# Shaping a nanobody against a bacterial nucleotidyltransferase

The target is a nucleotidyltransferase family protein from Micrococcales, or possibly one domain of it. The binding site spans helices, strands and loops, and mixes hydrophobic surface with clusters of acidic side chains.

Target sequence: MGTVTRQSESLRAAIACHRDALDAILARYAATNPRIFGSVARGDATPDSDIDLMVDLLPRRGNELLRVSGIAEELSEVLGTRVDVVTASLLRGEVSSTALADLVRV

The binder is a 117-residue nanobody, starting from: QVQLQESGGGLVQPGGSLRLSCAASGSIGRFYIMGWYRQAPGKQREPVAISLSERILLYAEPVKGRFTISRDNAQNKVYLQMNSLKPEDTAVYYCWLLIVRTEDLSWGQGTQVTVSS

Modelled complex:
């Protein structure tokens, strides 16, 4: 069992400090159920570590790939650290052919 | 404006391999999606592979297990390693880039891949 790193504590605190902004961003993208995983959740993050966030997306509220990427961009700006955002299906590499195709329409 | 330059296409026999690359230049920022589409004669463009980030890589079903996308954010490049090529993979392959904030989409000029004996 390792000690929780200072970086992990700092990033956890930053997320808690910005919870209202996080909730507002997720609401705009119709996303729910945010949960941290990866090095910050394990407590072994380093200064180079990203924040890994899993969310659920409400259906039929826009292209899921644009939504997770938009959440990632806005949260990264708020927190000052890169945030990667996924759903459970994206983490498994499962994405519909429609979501892929619609990403570059127009 | 973003400019994209593809390379690496060509003629290869079935079962062969090719590696495509695409370099992006211009005002891209730090949050962009890159990937590859292809278009065979008389067909619509279809997705091949998409890089949401260096770590989040997605593939269309026909290419899973045969193609590998990778991305170098430091150089703003994306690559497509194509293995076990089939005649059905014959198409013009287009690099594309989408800037997340603006949803501005850029396309490359395309590179021809031909798989024939």
């Amino acid at each position: 069992m390792g000690t929780v790193t200072r970086q992990s504590e700092s990033l956890r605190a930053a997320i808690a400090c910005h919870r209202d902004a996080l909730d507002a961003i997720l609401a705009r993208y119709a996303a729910t159920n945010p949960r941290i995983f990866g090095s910050v959740a394990r407590g072994d993050a380093t200064p180079d570590s990203d924040i890994d966030l899993m969310v659920d997306l409400l259906p039929r509220r826009g292209n899921e790939l644009l939504r997770v990427s938009g959440i990632a961009e806005e949260l990264s700006e708020v927190l000052g650290t890169r945030v990667d955002v996924v759903t459970a299906s994206l983490l498994r590499g499962e994405v519909s052919s429609t979501a892929l195709a619609d990403l570059v329409r127009v | 404006q973003v400019q994209l330059q593809e390379s690496g296409g060509g003629l290869v026999q079935p079962g062969g391999s090719l590696r495509l690359s695409c370099a992006a230049s211009g005002s891209i920022g730090r949050f962009y999606i890159m990937g590859w589409y292809r278009q065979a004669p008389g067909k619509q463009r279809e997705p091949v592979a998409i890089s949401l980030s260096e770590r989040i890589l997605l593939y269309a079903e026909p290419v899973k297990g045969r193609f590998t996308i990778s991305r170098d954010n430091a150089q703003n490049k994306v690559y497509l390693q194509m293995n076990s090529l089939k005649p059905e993979d014959t198409a013009v392959y287009y690099c594309w880039l989408l800037i997340v904030r603006t949803e501005d989409l850029s396309w490359g000029q395309g590179t021809q891949v031909t798989v024939s004996s």

Numbering runs sequentially along each chain, without an antibody scheme. No experiments stand behind these structures or binding outcomes; all are computed predictions.

At the start, the binder's CDR1 and CDR3 loops meet the target helix bearing Glu73. CDR2 reaches target Asp50, Asp52 and Asp84 and a hydrophobic patch around Leu65, while framework and CDR3 residues cover the target's Leu100 to Val104 stretch. Each round makes substitutions in the parent sequence, the best design so far, and is judged against it.

## The binding loops and their partners

Round 1. The short version for Phe31Tyr/Leu52Gly/Val100Ile: much worse predicted binding. In the parent sequence, binder Phe31 rests on target Glu73 and Ser76, binder Leu52 on target Leu65, and binder Val100 on target Ser69 and Glu73. The variant cannot be placed reliably on the target. Glycine removes a side chain and may loosen CDR2, but no single substitution can be blamed.

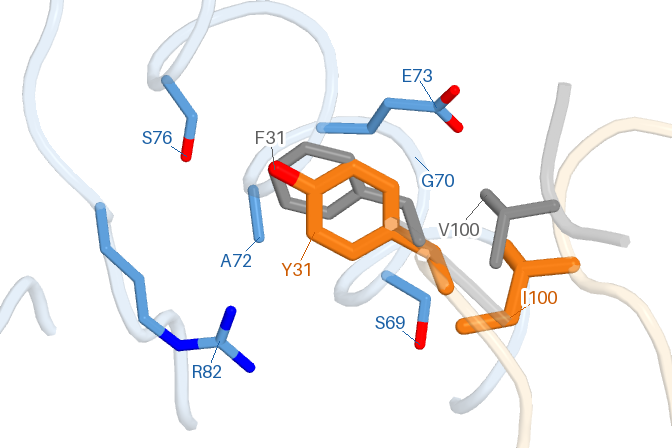
Phe31Tyr and Val100Ile, with old side chains in gray, new ones in orange, and target residues including Ser69, Glu73 and Ser76 in blue. Only one of the repeated predictions is pictured each time, with dashes for its possible hydrogen bonds; the description keeps to bonds found in a majority of the models.

Round 2. With Arg55Asn/Leu58His/Arg101Tyr introduced, predicted affinity falls sharply. Binder Arg55 ordinarily forms salt bridges with target Asp50, Asp52 and Asp84, and binder Arg101 with target Glu73 and Glu77. Binder Leu58 lies against target Leu65, Leu90 and Val95. No dependable complex emerges, plausibly because positive charges leave acidic sites just as a polar ring enters a greasy one.

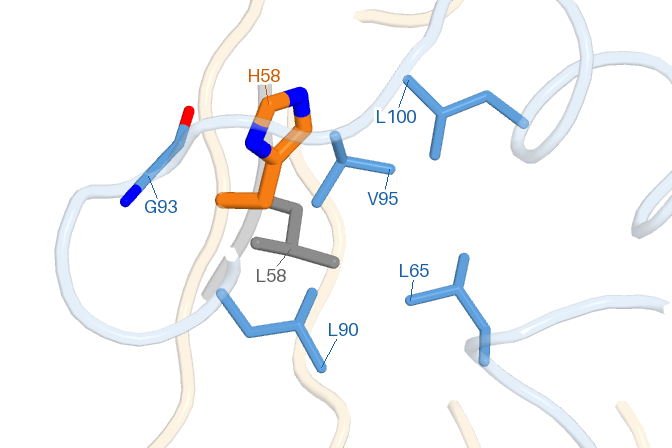
Leu58His beside target Leu65, Leu90, Val95 and Leu100.

Round 3. If you make Leu52Tyr in this binder, predicted binding goes down. The CDR2 side chain leaves target Leu65 for Val68, Ser69 and Leu90, and hydrogen bonds to the target backbone at Val68, Ser69 and Val85. Binder Ile56 also gains target Leu90. However, binder Arg55 loses target Asp50, and binder Lys64 loses its hydrogen bond to target Gly93. Accommodating the ring may cost more than its contacts repay.

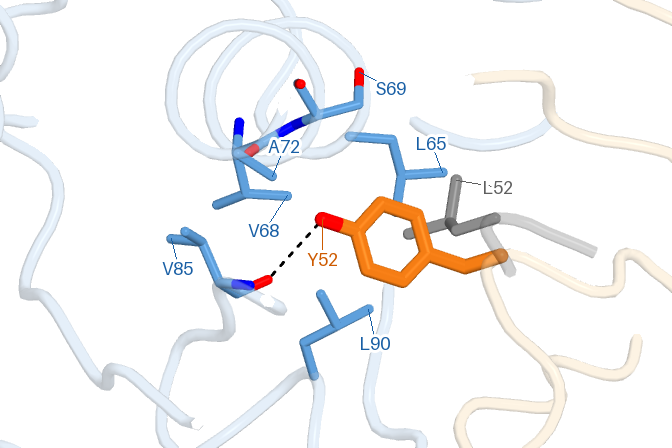
Leu52Tyr among target Leu65, Val68, Ser69, Val85 and Leu90.

Round 4. For Arg55Tyr, the predicted result is weaker binding. The arginine's salt bridges disappear, and the tyrosine only grazes target Asp50 and Asp84. Since this substitution stands alone, it suggests that the aspartate cluster favors a positive partner, a role a neutral ring cannot fill.

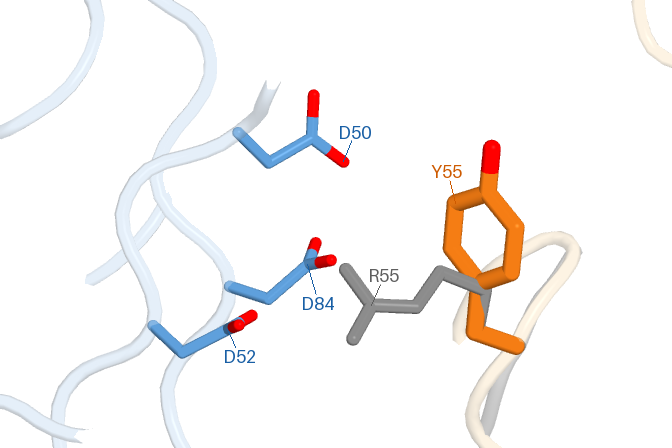
Arg55Tyr with target Asp50, Asp52 and Asp84.

Round 5. With Leu58Ile in place, predicted affinity rises, and the variant becomes the parent sequence. This CDR2 residue keeps its contacts with target Leu65, Leu90 and Val95 and adds target Leu100. Isoleucine has the same atoms as leucine but branches closer to the backbone, so the gain probably comes from a better fit to the hydrophobic patch.

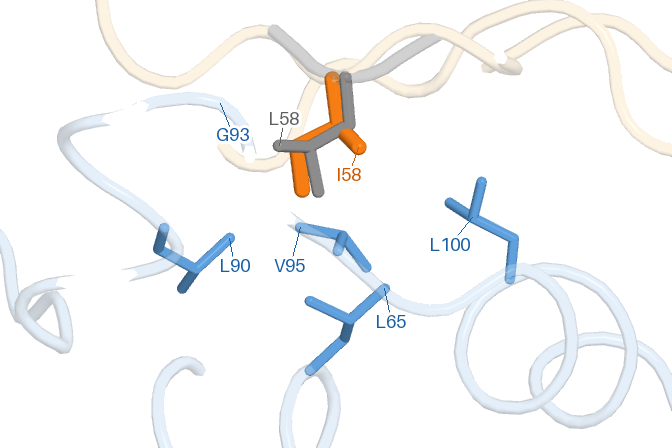
Leu58Ile among target Leu65, Leu90, Val95 and Leu100.

## CDR2 and CDR3 across the site

Round 6. If you make Arg55Asn/Ile58Leu/Trp96Gln, computed binding weakens. Binder Asn55 offers only hydrogen bonds to target Asp50 and Asp84 where there were salt bridges. In CDR3, Gln96 trades packing against target Leu103 and Val104 for a hydrogen bond to the Leu103 backbone. Binder Leu58 keeps the isoleucine's partners, while framework Tyr37 loses its bond to target Ala101. Lost charge and lost hydrophobic cover may both contribute.

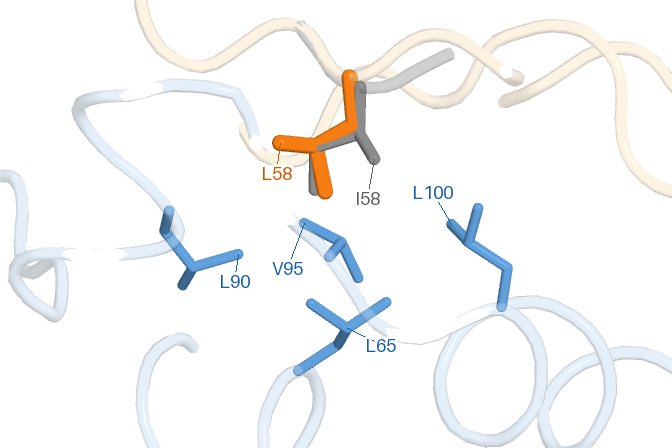
Ile58Leu with target Leu65, Leu90, Val95 and Leu100.

Round 7. In short, Leu52Phe/Arg101Pro/Glu103Gly is predicted to bind far worse. In the current parent sequence, binder Leu52 touches target Leu65, binder Glu103 skims target Leu66, and binder Arg101 holds target Glu73 through a backbone hydrogen bond. Proline lacks the amide hydrogen for that bond, and together with glycine could reshape CDR3. With no trustworthy model of the complex, this remains conjecture.

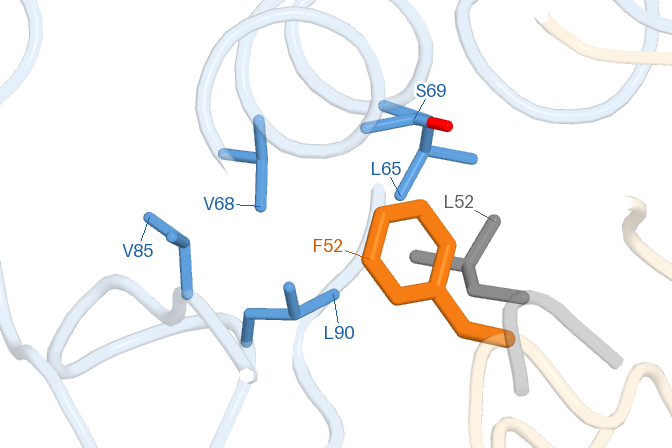
Leu52Phe near target Leu65, Val68, Ser69, Val85 and Leu90.

Round 8. With Phe31Trp/Ser53His/Leu98Phe introduced, modelled affinity drops steeply. Each larger side chain finds more to touch: binder Trp31 adds target Ala72 and Arg82, binder His53 engages target Asp84 and the Val85 backbone, and binder Phe98 adds target Leu103.

Elsewhere, binder Glu54 now sits close to target Asp50 and Asp84, where like charges should repel. Binder Arg55 leans on target Asp52 but loses Asp50, and binder Tyr37 and Ile50 lose target Ala101 and Leu103, respectively. The combined bulk may shift the binder into a poorer position.

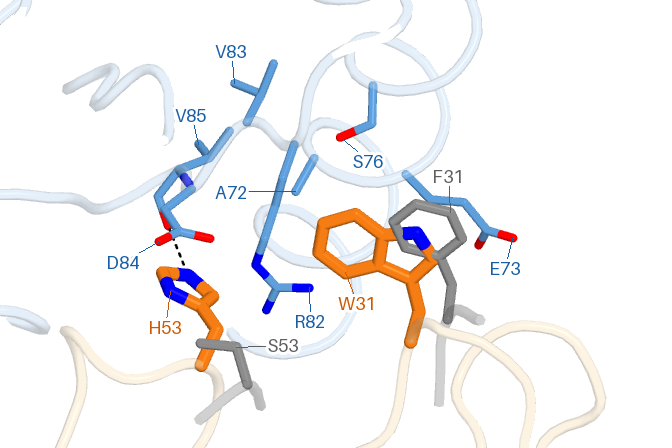
Phe31Trp and Ser53His with target Ala72, Glu73, Arg82, Asp84 and Val85.

Round 9. Make Leu52Asn/Arg55Lys/Ile58Met, and predicted binding goes down a long way. These substitutions alter CDR2 both at the target's aspartates and at the patch around target Leu65, and the binder's placement becomes uncertain. Lysine preserves the charge, so charge alone does not rescue this combination. Polar asparagine and flexible methionine may be poor replacements for branched hydrophobic side chains.

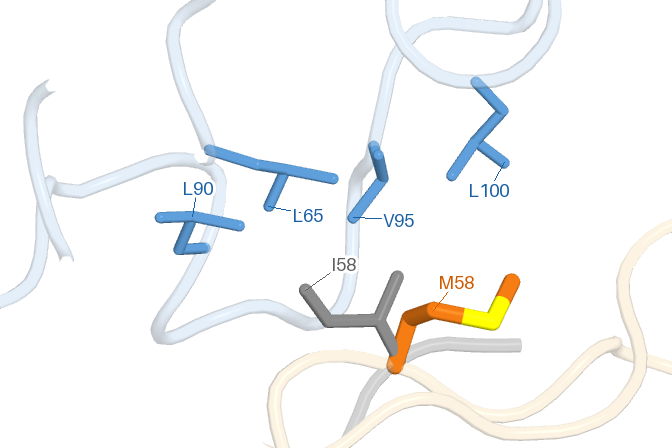
Ile58Met beside target Leu65, Leu90, Val95 and Leu100.

## Around CDR1 and the acidic helix

Round 10. The short version for Arg30Gln: about the same predicted binding, and the parent sequence stays. Both arginine and glutamine merely brush target Arg82. Removing a positive charge near another might seem helpful, but the contact appears too marginal to matter.

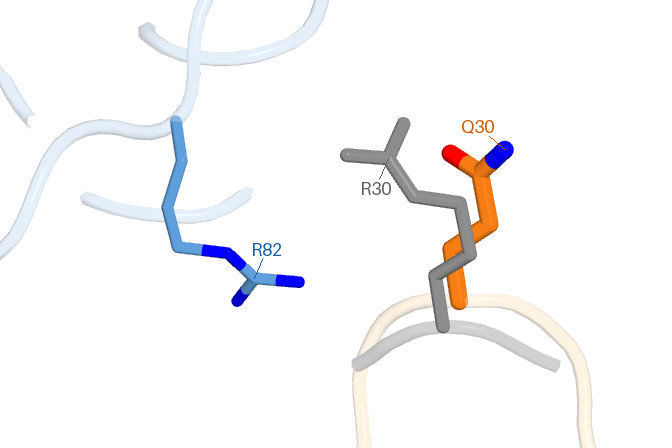
Arg30Gln next to target Arg82.

Round 11. With Phe31Thr introduced, predicted affinity holds about steady, and the substitution is not kept. Threonine gives up target Ser76 but stays against Glu73 and hydrogen bonds to it, while binder Arg101 loses its backbone bond to that same glutamate. Gains and losses may cancel, and an aromatic ring does not seem essential here.

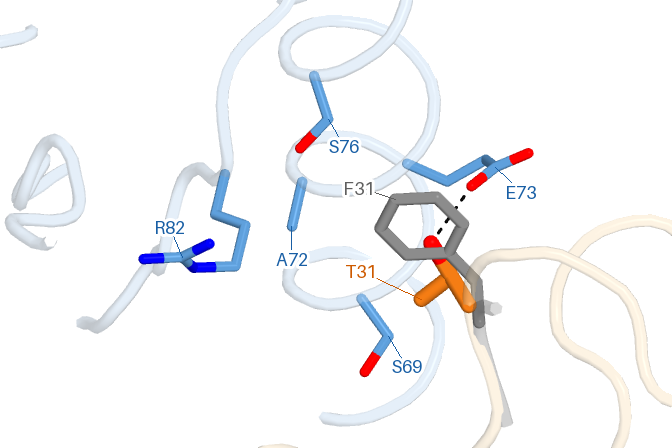
Phe31Thr with target Ala72, Glu73 and Ser76.

Round 12. If you make Phe31Trp/Leu52Tyr/Leu105Lys, expected binding declines. Binder Trp31 again reaches target Ala72 and Arg82, and binder Tyr52 exchanges target Leu65 for Val68, Ser69, Leu90 and the Val85 backbone. Binder Lys105 adds target Leu103 and a bond to the backbone of target Arg105. Meanwhile, binder Tyr37, Ile50 and Ile56 lose target Ala101, Leu103 and Asp84, respectively. As in round 3, local gains may come at the expense of the wider fit.

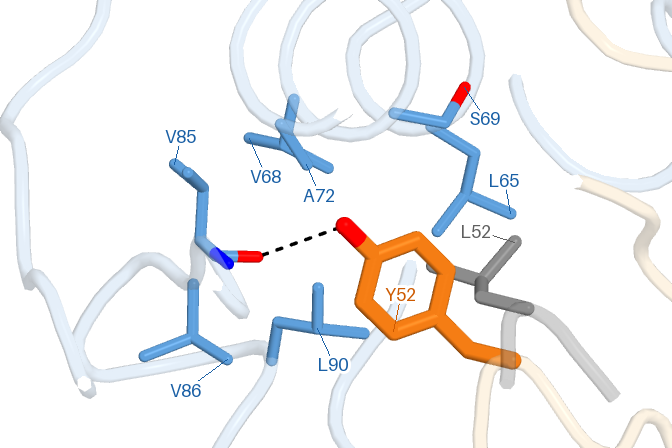
Leu52Tyr with target Leu65, Val68, Ser69, Val85 and Leu90.

Round 13. For Ile28Val/Ile58Leu/Ile99Asn, the computed answer is worse binding. Binder positions 28 and 99 have no lasting contact with the target before or after, and binder Leu58 gives up target Leu100, undoing round 5. In CDR3, Leu98 loses target Leu66 and Arg101 its backbone bond to target Glu73. Residues outside the interface may help hold the loops in shape, though their effect cannot be separated from the reversion.

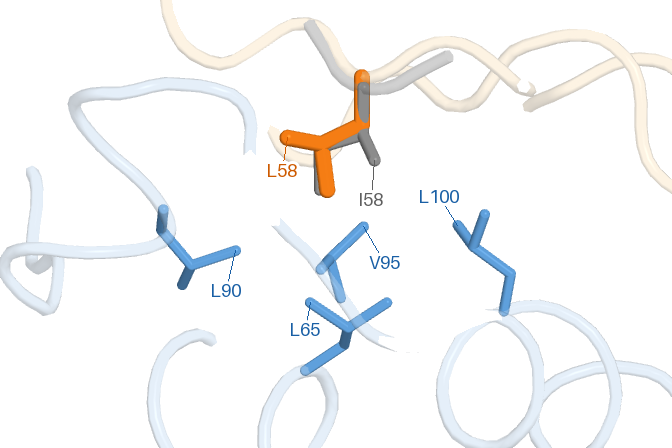
Ile58Leu among target Leu65, Leu90, Val95 and Leu100.

Round 14. With Phe31Lys in place, computed affinity falls. Lysine touches target Glu73 but forms no salt bridge, and the contact with target Ser76 is gone. Threonine also loses Ser76, but supplies a hydrogen bond that may compensate. Placing a positive residue beside an acid does not ensure that they pair.

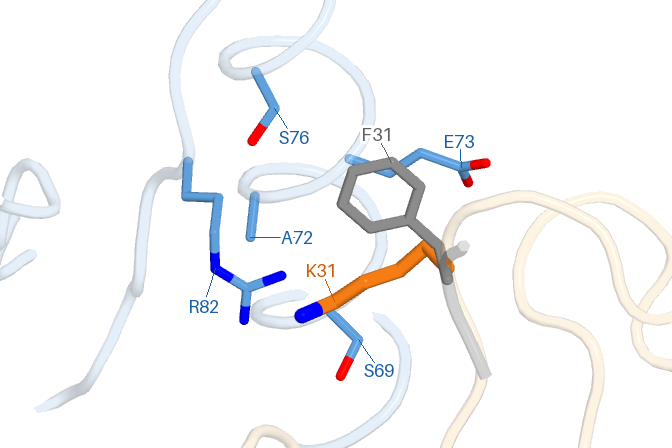
Phe31Lys near target Glu73, Ser76 and Arg82.

Round 15. Make Phe31Leu/Leu52Phe/Trp96Leu, and predicted binding drops heavily. The binder gives up the rings that cover target Glu73 and Ser76 from position 31 and target Leu103 and Val104 from position 96, and puts a ring where leucine met target Leu65. Too little volume in some places and too much in another is a possible reading, but there is no reliable bound structure to check it against.

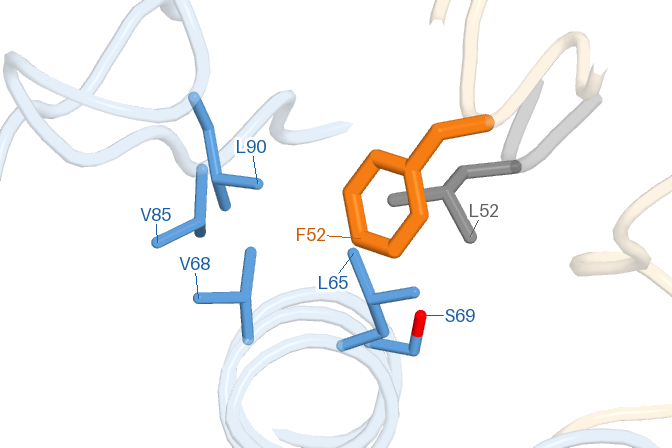
Leu52Phe beside target Leu65, Val68, Ser69, Val85 and Leu90.

## The strand edge and its neighboring surfaces

Round 16. In brief, Ser53Tyr is expected to weaken binding. The CDR2 serine scarcely reaches target Arg82 and Asp84, whereas tyrosine lies against target Ala72, Asp84 and Val85 and hydrogen bonds to the backbones of Val68 and Val85. Yet binder Tyr37, Ile50 and Arg55 lose target Ala101, Leu103 and Asp50, respectively. The same losses accompany histidine here in round 8, suggesting that a ring at this position changes how the binder sits.

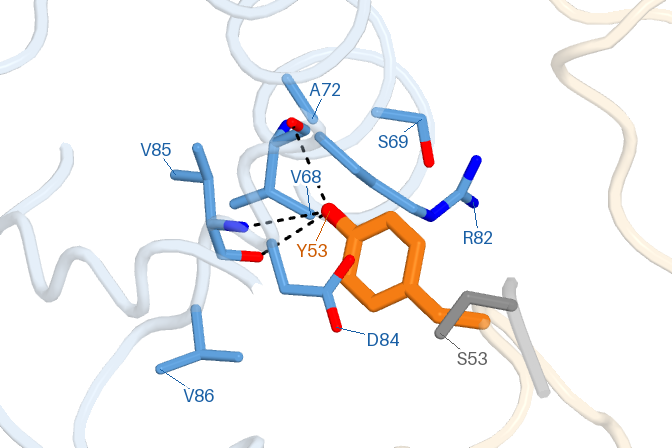
Ser53Tyr with target Val68, Ala72, Asp84 and Val85.

Round 17. With Ile58Tyr/Trp96Val/Arg101Tyr introduced, predicted affinity plunges, and no convincing binding arrangement is found. Binder Tyr58 may be too large for the patch formed by target Leu65, Leu90, Val95 and Leu100, and binder Val96 too small to cover target Leu103 and Val104. The fate of the backbone bond from binder position 101 to target Glu73 is unknown.

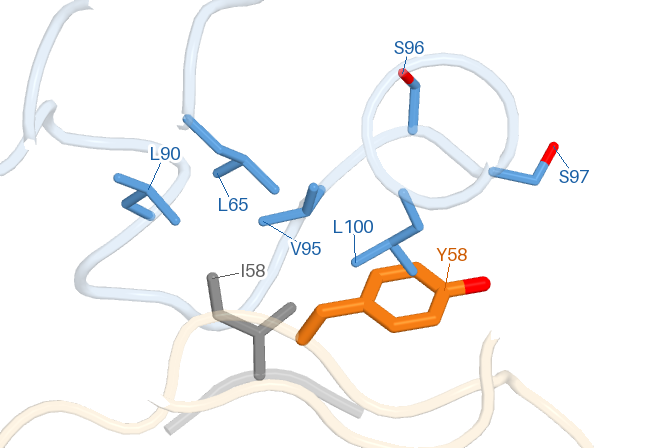
Ile58Tyr laid onto the earlier design's pose, with target Leu65, Leu90, Val95 and Leu100.

Round 18. If you make Phe31Tyr/Leu52Val/Leu105Ile, predicted binding goes up, and all three enter the parent sequence. Binder Tyr31 keeps target Glu73 and Ser76, adds Ala72 and Arg82, and hydrogen bonds to the target's Val83 backbone, presumably through its hydroxyl. Binder Val52 retains target Leu65 with less bulk. Binder Ile105 slips off target Val104 and only skims target Leu103 and Arg105.

Nearby, binder Arg30 gains a backbone hydrogen bond to target Arg82, and binder Arg55 and Ile58 reach target Phe37 and Gly93, respectively. The contacts lost in round 16 are lost here too, so those losses alone cannot decide an outcome. Tyr31 is an appealing explanation, but it is never tested alone and also appears in the poor combination of round 1.

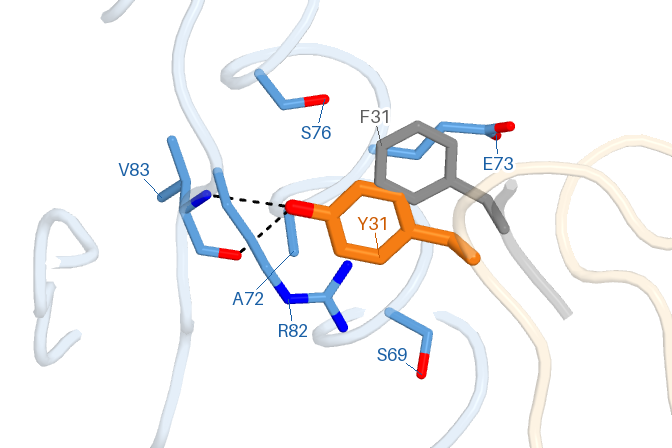
Phe31Tyr with target Ala72, Glu73, Ser76, Arg82 and Val83.

Round 19. The short version for Arg30Gln/Ile33Leu/Arg101Lys: better predicted binding, and the substitutions are kept. Binder Arg101 by now only rests against target Glu73, whereas lysine also forms salt bridges with Glu73 and Glu77. Binder Gln30 preserves the backbone bond to target Arg82, binder Leu33 makes only glancing contacts, like the isoleucine before it, and binder Ile58 gains packing against target Leu65. Restored charge pairing is a plausible cause, especially as Arg30Gln alone is neutral in round 10, but no variant isolates it.

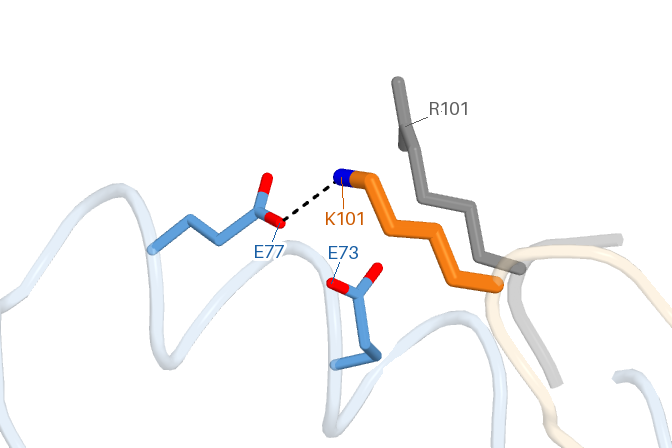
Arg101Lys with target Glu73 and Glu77.

## The interface as a whole

The best design comes from round 19 and is predicted to bind far better than the starting nanobody, with a confidently modelled interface. It carries Arg30Gln/Phe31Tyr/Ile33Leu/Leu52Val/Leu58Ile/Arg101Lys/Leu105Ile.

Final sequence: QVQLQESGGGLVQPGGSLRLSCAASGSIGQYYLMGWYRQAPGKQREPVAISVSERILIYAEPVKGRFTISRDNAQNKVYLQMNSLKPEDTAVYYCWLLIVKTEDISWGQGTQVTVSS

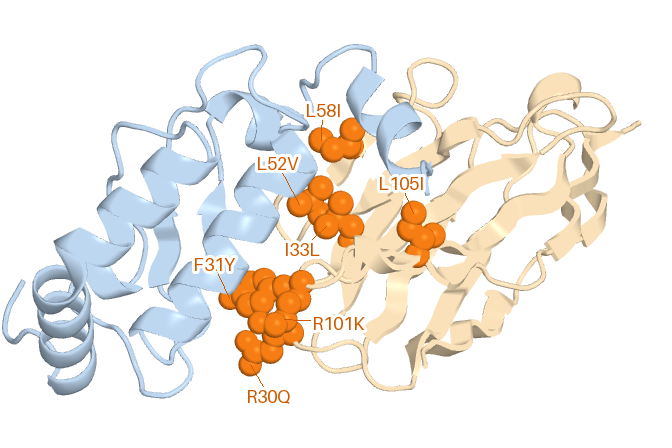
The whole final complex, with the target in pale blue, the binder in pale orange, and side chains that differ from the start as orange spheres.

On the target's hydrophobic surface, the predictions favor compact, branched side chains. The clearest case is binder Ile58, against target Leu65, Val95 and Leu100, supported by Ile50, Val52 and Ile56 in CDR2. Binder Tyr37, Pro47, Trp96, Ile105 and Trp107 cover the target's Leu100 to Val104 stretch, with Ile105 against Val104 in the final model. Every variant lacking Trp96 fares worse, though each has other substitutions too.

At the acidic sites, the predictions favor positive residues placed to form salt bridges: binder Arg55 with target Asp52 and Asp84, and binder Lys101 with target Glu73 and Glu77. At binder position 31, the best design uses a tyrosine that both lies along the helix and hydrogen bonds to the target's Val83 backbone.

The predictions argue against rings at binder positions 52, 53 and 58, a neutral residue at 55, and lysine at 31, although the evidence on rings at 58 comes only from combinations. Larger side chains often add contacts while lowering predicted affinity, so what this target appears to favor is a close fit across the whole site, with its acids paired and no like charges brought near them.